# A nanobody against adenylate kinase, mutation by mutation

The target is adenylate kinase from Candidatus Thorarchaeota.

Target sequence: MTESRNVVIVTGIPGVGKTTVINTAVEQVKEKLGETVLVLNIGTEMFEVASKAGHVKDRDELRKLPTSIQREVQKKAGAAIAKKAERGKTIVDTHTLIQTNNGFLIGLPEWVVTAINPKTVVLVEADSEKIASRRTGDETRIRDAQAIADIQIHQEMCRAAAVAIGTITGATVRIIKNREGLVEEAASELAATLME

Starting nanobody, numbered like the target sequentially along its chain: QVQLQESGGGLVQAGGSLRLSCAASGSIGNFLALGWYRQAPGKQRELVAHSSLSGNTSYADSVKGRFTISRDNAKNTVYLQMNSLKPEDTAVYYCNARLAEGDDDIKAYWGQGTQVTVSS

Predicted complex (target, then binder):
Amino acid sequence: MTESRNVVIVTGIPGVGKTTVINTAVEQVKEKLGETVLVLNIGTEMFEVASKAGHVKDRDELRKLPTSIQREVQKKAGAAIAKKAERGKTIVDTHTLIQTNNGFLIGLPEWVVTAINPKTVVLVEADSEKIASRRTGDETRIRDAQAIADIQIHQEMCRAAAVAIGTITGATVRIIKNREGLVEEAASELAATLME
Amino acid sequence: QVQLQESGGGLVQAGGSLRLSCAASGSIGNFLALGWYRQAPGKQRELVAHSSLSGNTSYADSVKGRFTISRDNAKNTVYLQMNSLKPEDTAVYYCNARLAEGDDDIKAYWGQGTQVTVSS
């Protein structure tokens, strides 16, 4: 086996600033090594697989598919990601848990993470009060303690999901804190992970 | 893209009530936040009421106990019930929605506003 585990999964709940951290880290790797980091999204790969097979016309239809077809599409998407990652450093940008009114949906089940075979799972976190402010708009003067508490629980659940991926795949789990005004530092941590 | 349309504004006497509606159209994802804002002449726009993804609500101190935000998920509509209205509640009221677009982006959508005028 070539030790070609090129995949870093990057996850985080809405409002942590994950996209900015990823984009900044990709630029840092390109500046330091001249390498282009491939950024993939599992939802996009699932849509490509399902669309090619004639199951869907748009992304919204993915969640309406029968469970057996969803699992097949997920496995094929994971395999496609793993194949694309043979070419070099790869980020899989996705959610481990999706919050709904009825609980958390699992975004990365066992058959997906096994197919991807990541070397590292990076969980991007931010201060729960800052996430709440981003979700409601920074101009508000209303502090919603329950929303902040719900966000804390969501981040804690995502830690549990990341650890589960580590247990299943052997991937290292790393938490990167995206502190206000310090995105370059968070990006440097992710870039270091990609260059390891 | 989400479009928001407010209705229900108008002229009302102090002590009266109005119910504002905000209908969402277009593609609707998971709303991270829904809210009502208002802007009185010569003042900055202020948040009046907020409803989170999980349904938790909060209110500005000036309207607490008098205003109630609620939603009808079947109709994709959020409401503001305004009771015991005061002349200082006179303002243009705006509906606001915040959604996650992409994995991390939060995008805000605004309605065009509806005038509420409270006479003494």

Structures and outcomes here are computed, not measured: the effect of each sequence change is inferred from how a structure prediction model rates the interface.

## N56->Q

What happens when N56, in the binder's CDR2, becomes a glutamine, with the same amide on a longer side chain? The calculation is indifferent: the design comes out about level with the parent, which stays as it was. N56 packs against the target's Q146 and hydrogen-bonds to its D150. Q56 keeps Q146 and adds A147 but gives up the D150 bond. Elsewhere, the binder's Y59 gains a backbone hydrogen bond to R141 while L47 loses its packing on I142. These gains and losses may simply offset one another.

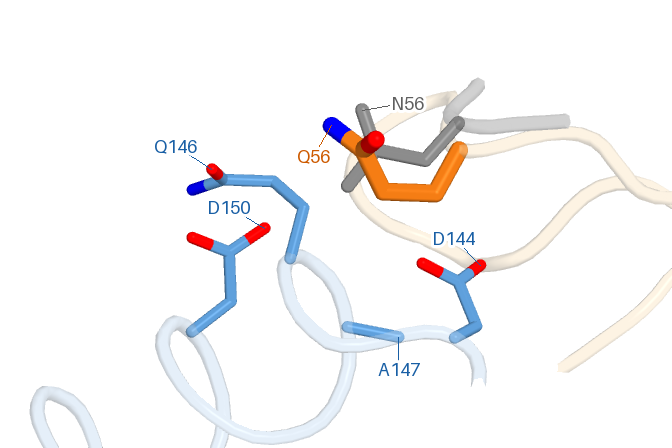
N56->Q in close-up, with the old side chain gray, the new one orange and the target's D144, Q146, A147 and D150 blue. Each close-up shows one of several predicted models, with close polar atoms joined by dashes; some don't hold up in repeat predictions, and the text doesn't count them.

## L32->F + R98->I + D104->T

Can three contact residues change at once, L32 in CDR1 and R98 and D104 in CDR3? This design is disfavored by the calculation, and the parent stays. In the parent, L32 packs on the target's P14 and R135, R98 forms a salt bridge with E139 and bonds to the backbone of T136, and D104 bonds to the backbone of G15, G17 and K18. The model finds no placement it trusts for the new design, so the replacement contacts are unknown. Two of the mutations remove a charge that had an opposite charge nearby, which may be part of the cost, but the three can't be separated.

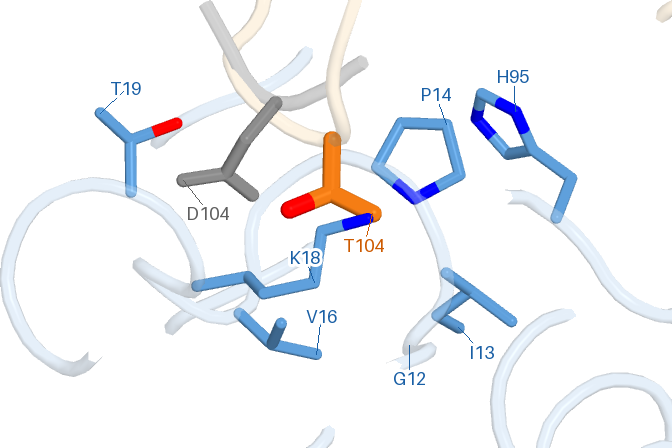
D104->T in close-up, with the target's P14, V16, K18, T19 and H95 among the residues drawn.

## L32->D + N56->D

How does the target receive two new acids, one in CDR1 and one in CDR2? Poorly: this is a poorer predicted binder than the parent, which is kept. L32 had been packing on P14 and R135, and N56 had been bonding to D150 and resting on Q146. No reliable pose emerges for the new pair. At position 56 the likely trouble is repulsion, since an aspartate there would sit near the target's own acid D150. How much each mutation contributes is not shown.

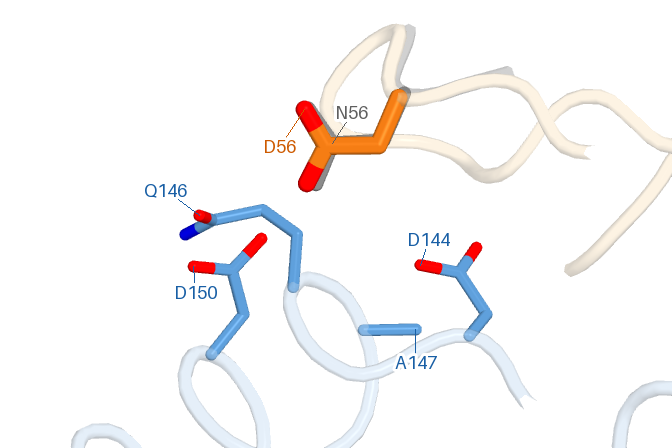
N56->D laid onto the earlier design's pose, with the target's D144, Q146, A147 and D150.

## D103->Q + I106->E

Two CDR3 positions now change: does the loop tolerate a neutral residue at 103 and an acid at 106? The pair is predicted to diminish binding, so the parent remains. D103 bonds to the target's N41 and H95, though it also lies close to D93, a like charge. I106 packs on R134 and R135. With the mutations in place, the model is unsure where the binder sits. Trading a greasy isoleucine for a charged residue plausibly hurts the packing, but the design can't say which mutation matters more.

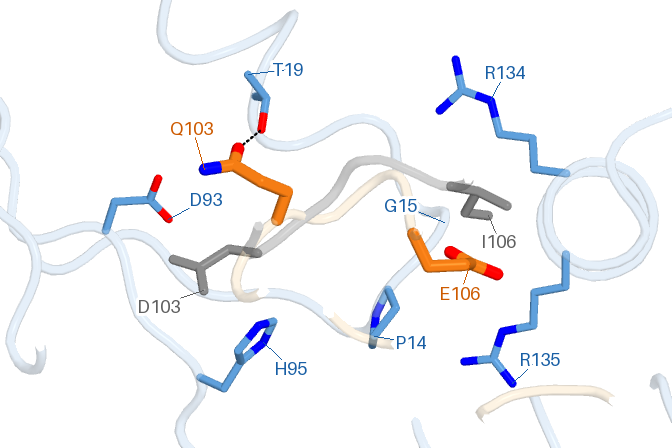
D103->Q + I106->E in close-up, with the target's P14, D93, H95, R134 and R135 among the residues drawn.

## N56->S + D103->G

What if both positions shrink instead, N56 to serine and D103 to glycine? The calculation strongly favors this design, and it becomes the new parent. S56 still packs on Q146 and now hydrogen-bonds to D144 rather than D150, while the neighboring S54 adds packing on D150. G103 gives up the bonds to N41 and H95 and only grazes H95. It also takes a negative charge away from the target's D93, which may be a relief. The two mutations came together, so the large gain belongs to the pair.

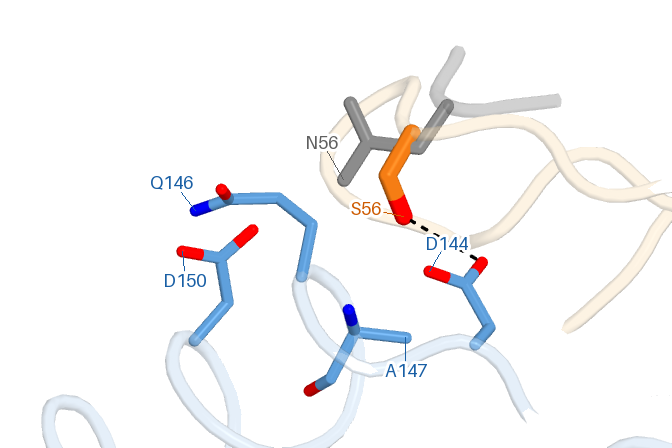
N56->S in close-up, with the target's D144, Q146, A147 and D150.

## G29->D + D105->E

Neither G29 in CDR1 nor D105 in CDR3 has a steady contact with the target, so can changing them matter? It can: the design is a better predicted binder and is carried forward. D29 now forms a backbone-to-backbone hydrogen bond with the target's N101, and the binder's L53, through its backbone, and N73 also bond to N101. E105 still has no steady contact. The new bonds around N101 may account for the gain, though the one at D29 doesn't involve its side chain, so why aspartate in particular should help is unclear.

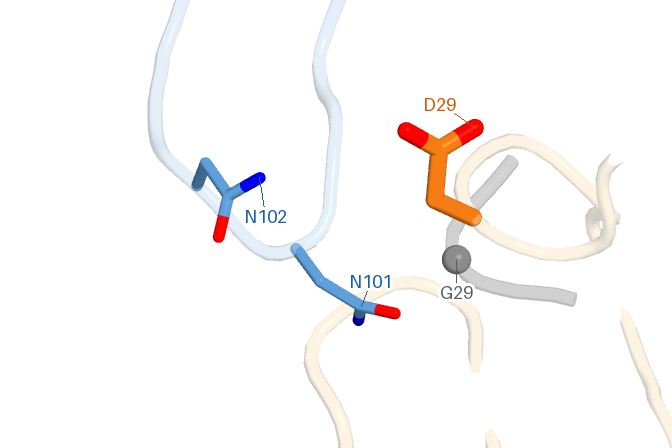
G29->D in close-up, with the target's N101 and N102.

## A33->V + S58->G + L99->D

Here one residue grows, one shrinks and one gains a charge: A33 in CDR1, S58 in CDR2 and L99 in CDR3. Does the mixture pay? It is predicted to boost binding, and the design becomes the parent. V33 packs on R135 as well as T136, where alanine reached only T136; a larger greasy side chain has more surface to offer. G58 merely brushes I142 and D144, and D99 has no steady contact. Elsewhere, Y37 bonds to the backbone of T136 and I106 now packs on P14 but leaves R134, while the new bonds from L53 and N73 to N101 disappear. The credit can't be divided among the three.

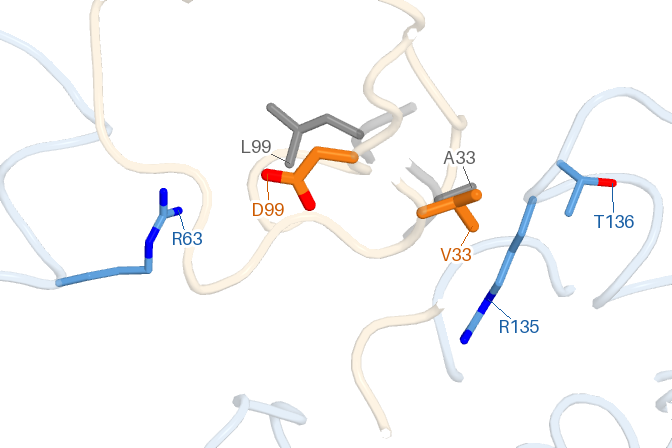
A33->V + L99->D in close-up, with the target's R63, R135 and T136.

## N30->D

N30, in CDR1, packs on the target's T100 and hydrogen-bonds to the backbone of N101. Is an aspartate as good there? Just as good, by this calculation: the design ranks about even with the parent, which is retained. Yet D30 loses both contacts and only skims R63. The contacts alone don't explain why so visible a loss costs so little.

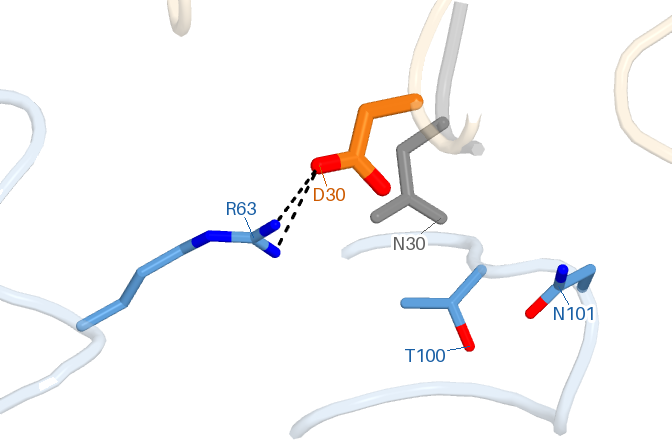
N30->D in close-up, with the target's R63, T100 and N101.

## R98->Y + D104->Q

Will CDR3 accept an aromatic residue at 98 and a neutral amide at 104? The calculation strongly disfavors it, and the parent stays. D104 is by now the busiest residue in the interface, bonding to the backbone of G15, V16, G17, K18 and T19 and packing on G17 and K18. R98 bonds to the backbone of T136 and packs there too. The new design has no dependable pose. Both mutations discard a charge, and at 104 that charge sat beside the target's K18, a probable but unseparated part of the loss.

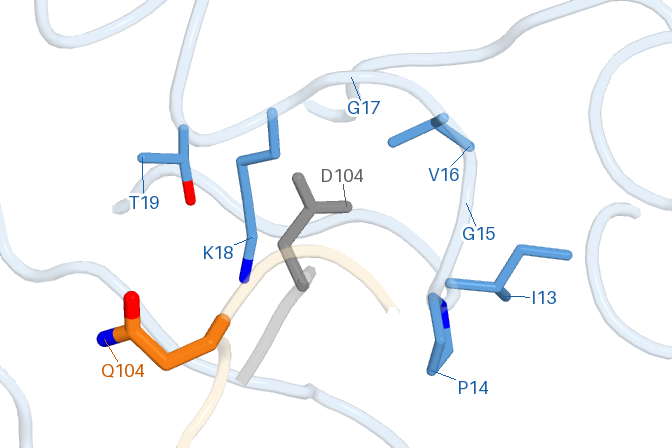
D104->Q in close-up, with the target's P14, G15, V16, G17, K18 and T19 among the residues drawn.

## H50->N + I106->E

What do H50 in CDR2 and I106 in CDR3 contribute, if they become asparagine and glutamate? Presumably a good deal, since the design is a far poorer predicted binder and the parent is kept. H50 packs on T136, I142 and D144 and hydrogen-bonds to D144. I106 packs on P14, G15 and R135. Once both change, the model can't place the binder with confidence. Glutamate again puts a charge where a greasy side chain had been packing, though H50->N may be just as much to blame.

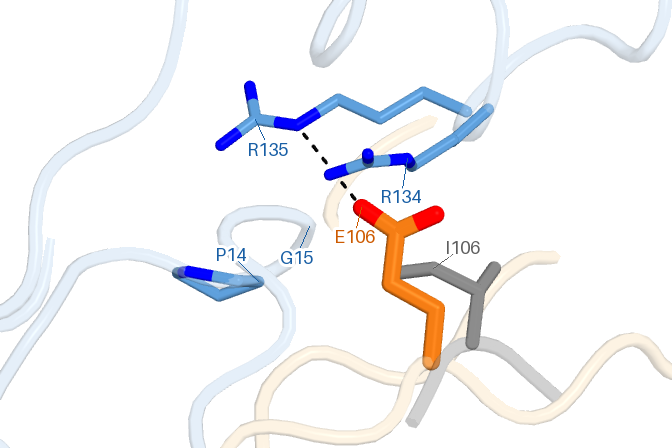
I106->E in close-up, with the target's P14, G15, R134 and R135.

## S52->T

Can one extra methyl group make a difference? S52, in CDR2, only touches the edge of A147. As threonine it is favored by the calculation, and the design becomes the parent. T52 grazes D144 as well as A147. Being slightly larger may help it fill space there, but such faint contacts hardly explain the gain.

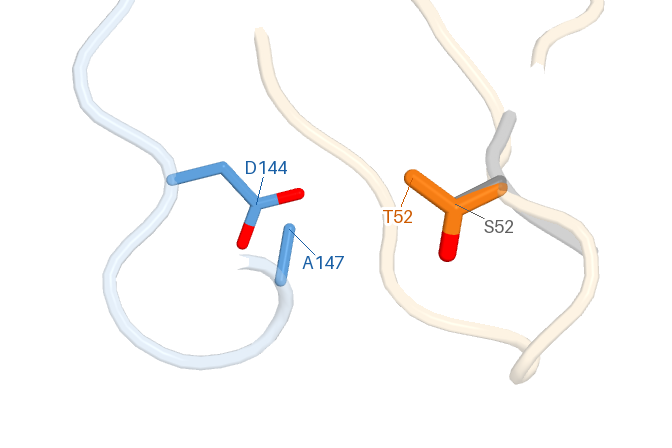
S52->T in close-up, with the target's D144 and A147.

## D29->G + G102->P

Suppose CDR1 goes back to glycine at 29 while CDR3 takes a proline at 102: does the design hold up? It is a poorer predicted binder, and the parent stays. D29 had been just touching N101, and G29 has no steady contact. G102 loses its backbone hydrogen bond to H95, and P102 makes only glancing contact with N41 and R59. D104 gains a bond to T19 but loses one to the backbone of G15. Proline is stiffer than glycine and may disturb the loop, but the reversal at 29 could also contribute.

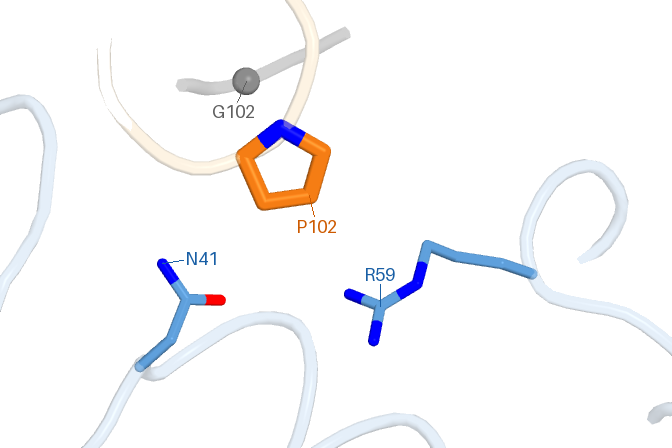
G102->P, with the old binder laid onto the new pose and the target's N41 and R59.

## L32->K

L32 changed earlier in company; what does it do alone, as a lysine? This mutation is predicted to diminish binding severely, and the parent is kept. L32 packs on P14 and R135, whereas K32 holds on to P14 only. The likely reason is that a charged side chain is a poor substitute for a greasy one in this packing. Here the loss clearly belongs to position 32.

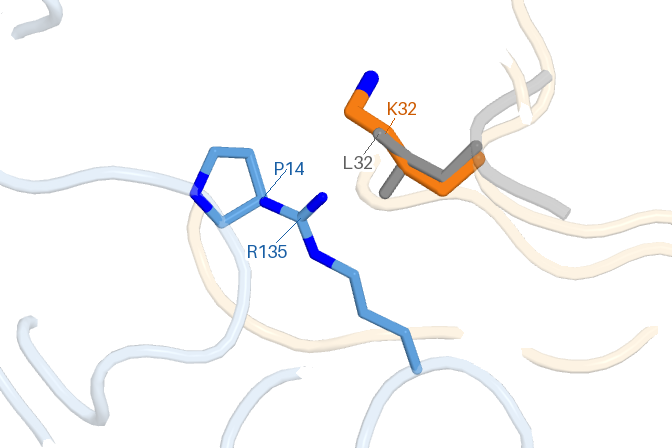
L32->K in close-up, with the target's P14 and R135.

## S54->Q + R98->Y + I106->Q

Does a set of uncharged side chains fare better at 54, 98 and 106? No, the calculation strongly disfavors the design, and the parent stands. Q54 still packs on D150 but bonds to Q99 instead of D150. Y98 gives up T136 to pack on P14 and R135, and Q106 barely meets R134, having left P14, G15 and R135. There are gains, as L47 packs on T136 and E101 forms a salt bridge with R63, but V33 loses T136 and D104 loses bonds to G15 and T19. Polar glutamine probably packs less well than isoleucine at 106, yet the loss is shared among three mutations.

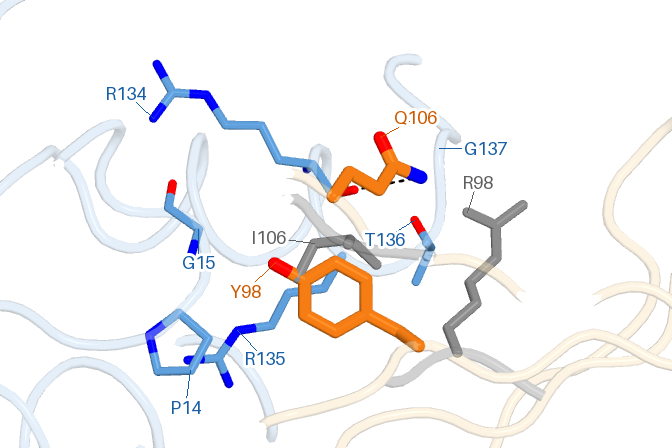
R98->Y + I106->Q in close-up, with the target's P14, G15, R134, R135 and T136 among the residues drawn.

## L53->S

Is the greasy bulk of L53, in CDR2, worth keeping? It seems so: with serine the design is a poorer predicted binder, and the parent stays. L53 packs on Q99, T100 and N101, while S53 scarcely reaches N101. The small, polar serine presumably can't replace that packing, and since it is the sole mutation, the loss is its own.

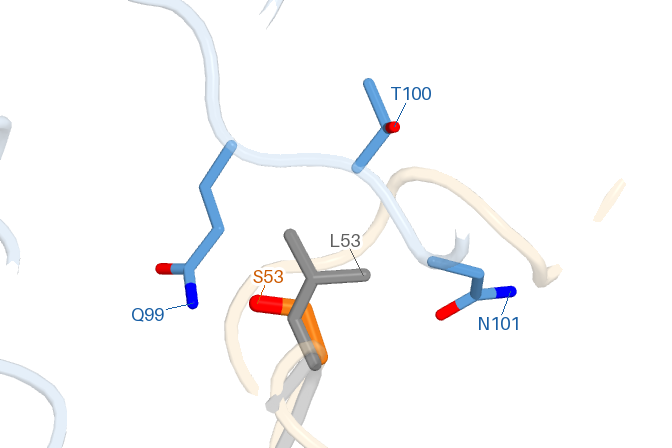
L53->S in close-up, with the target's Q99, T100 and N101.

## G102->P + G103->N

Two neighboring glycines in CDR3 each make a backbone hydrogen bond to H95. Can they become proline and asparagine? The design is disfavored by the calculation, leaving the parent in place. P102 only brushes N41, R59 and H95, and N103 moves its backbone bond to T19. D104, next door, loses bonds to G15, V16 and G17. Bulkier residues may shift the loop that holds D104 in place, though which of the two does so is not resolved.

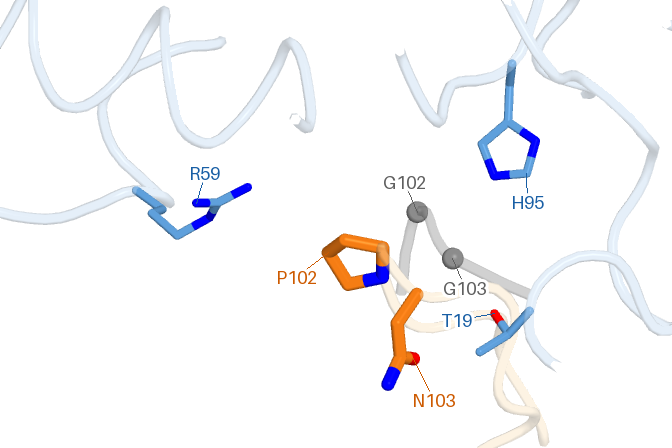
G102->P + G103->N in close-up, with the target's T19, R59 and H95.

## G58->E + G102->Y + D104->E

If charge were all that mattered at 104, would glutamate do, alongside G58->E and G102->Y? This design is a much poorer predicted binder, and the parent is unchanged. E104 has no steady contact, so D104's whole set of bonds from G15 to T19 is gone. Y102 shifts its backbone bond to N41 and packs on G43, and E58 packs on D144. G103 bonds to K18 through its backbone and E105 packs on T19, but I106 leaves G15. Glutamate keeps the charge but is longer, so size may matter at 104 too, with the caveat that three mutations moved together.

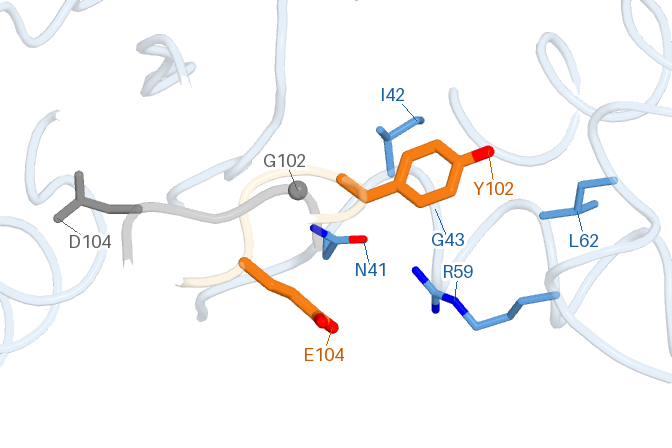
D104->E + G102->Y, with the old binder laid onto the new pose and the target's N41, G43 and R59 among the residues drawn.

## The final design

Which design stands at the end? The one carrying N56->S, D103->G, G29->D, D105->E, A33->V, S58->G, L99->D and S52->T, which is strongly favored by the calculation over the starting nanobody.

Final design: QVQLQESGGGLVQAGGSLRLSCAASGSIDNFLVLGWYRQAPGKQRELVAHSTLSGSTGYADSVKGRFTISRDNAKNTVYLQMNSLKPEDTAVYYCNARDAEGGDEIKAYWGQGTQVTVSS

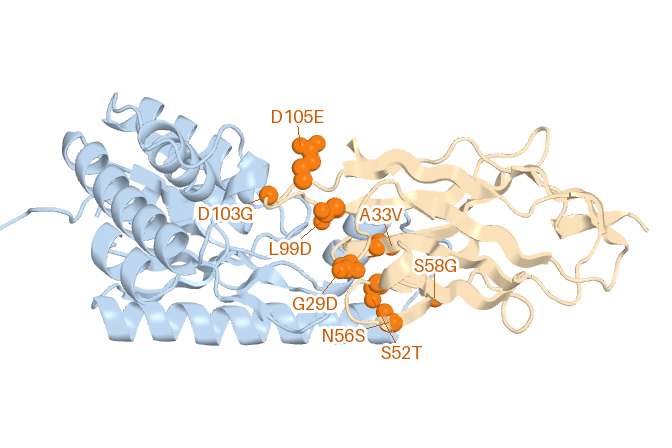
The whole final complex, with the target pale blue, the binder pale orange and the side chains that differ from the start as orange spheres.

## What does this target want from a binder?

The predictions favor a compact acid at 104, facing the backbone of the target's G15 to T19 beside K18. Threonine, glutamine and glutamate all lose there, though always in company. They favor greasy side chains at 32 and 53, where single mutations to lysine and serine cost binding, and probably at 106, where glutamate and glutamine appear only in losing combinations. Valine at 33 belongs to a winning set.

Near the target's acids D144 and D150, small polar residues at 54 and 56 look suitable, and a histidine at 50 seems worth keeping. Adding an acid at 56 looks unwise. Arginine at 98, bonded to T136, is best left alone on present evidence, and so are the glycines at 102 and 103, which meet H95 through their backbones. Each of these rests on combined mutations, so it is a lead to test singly, not a rule.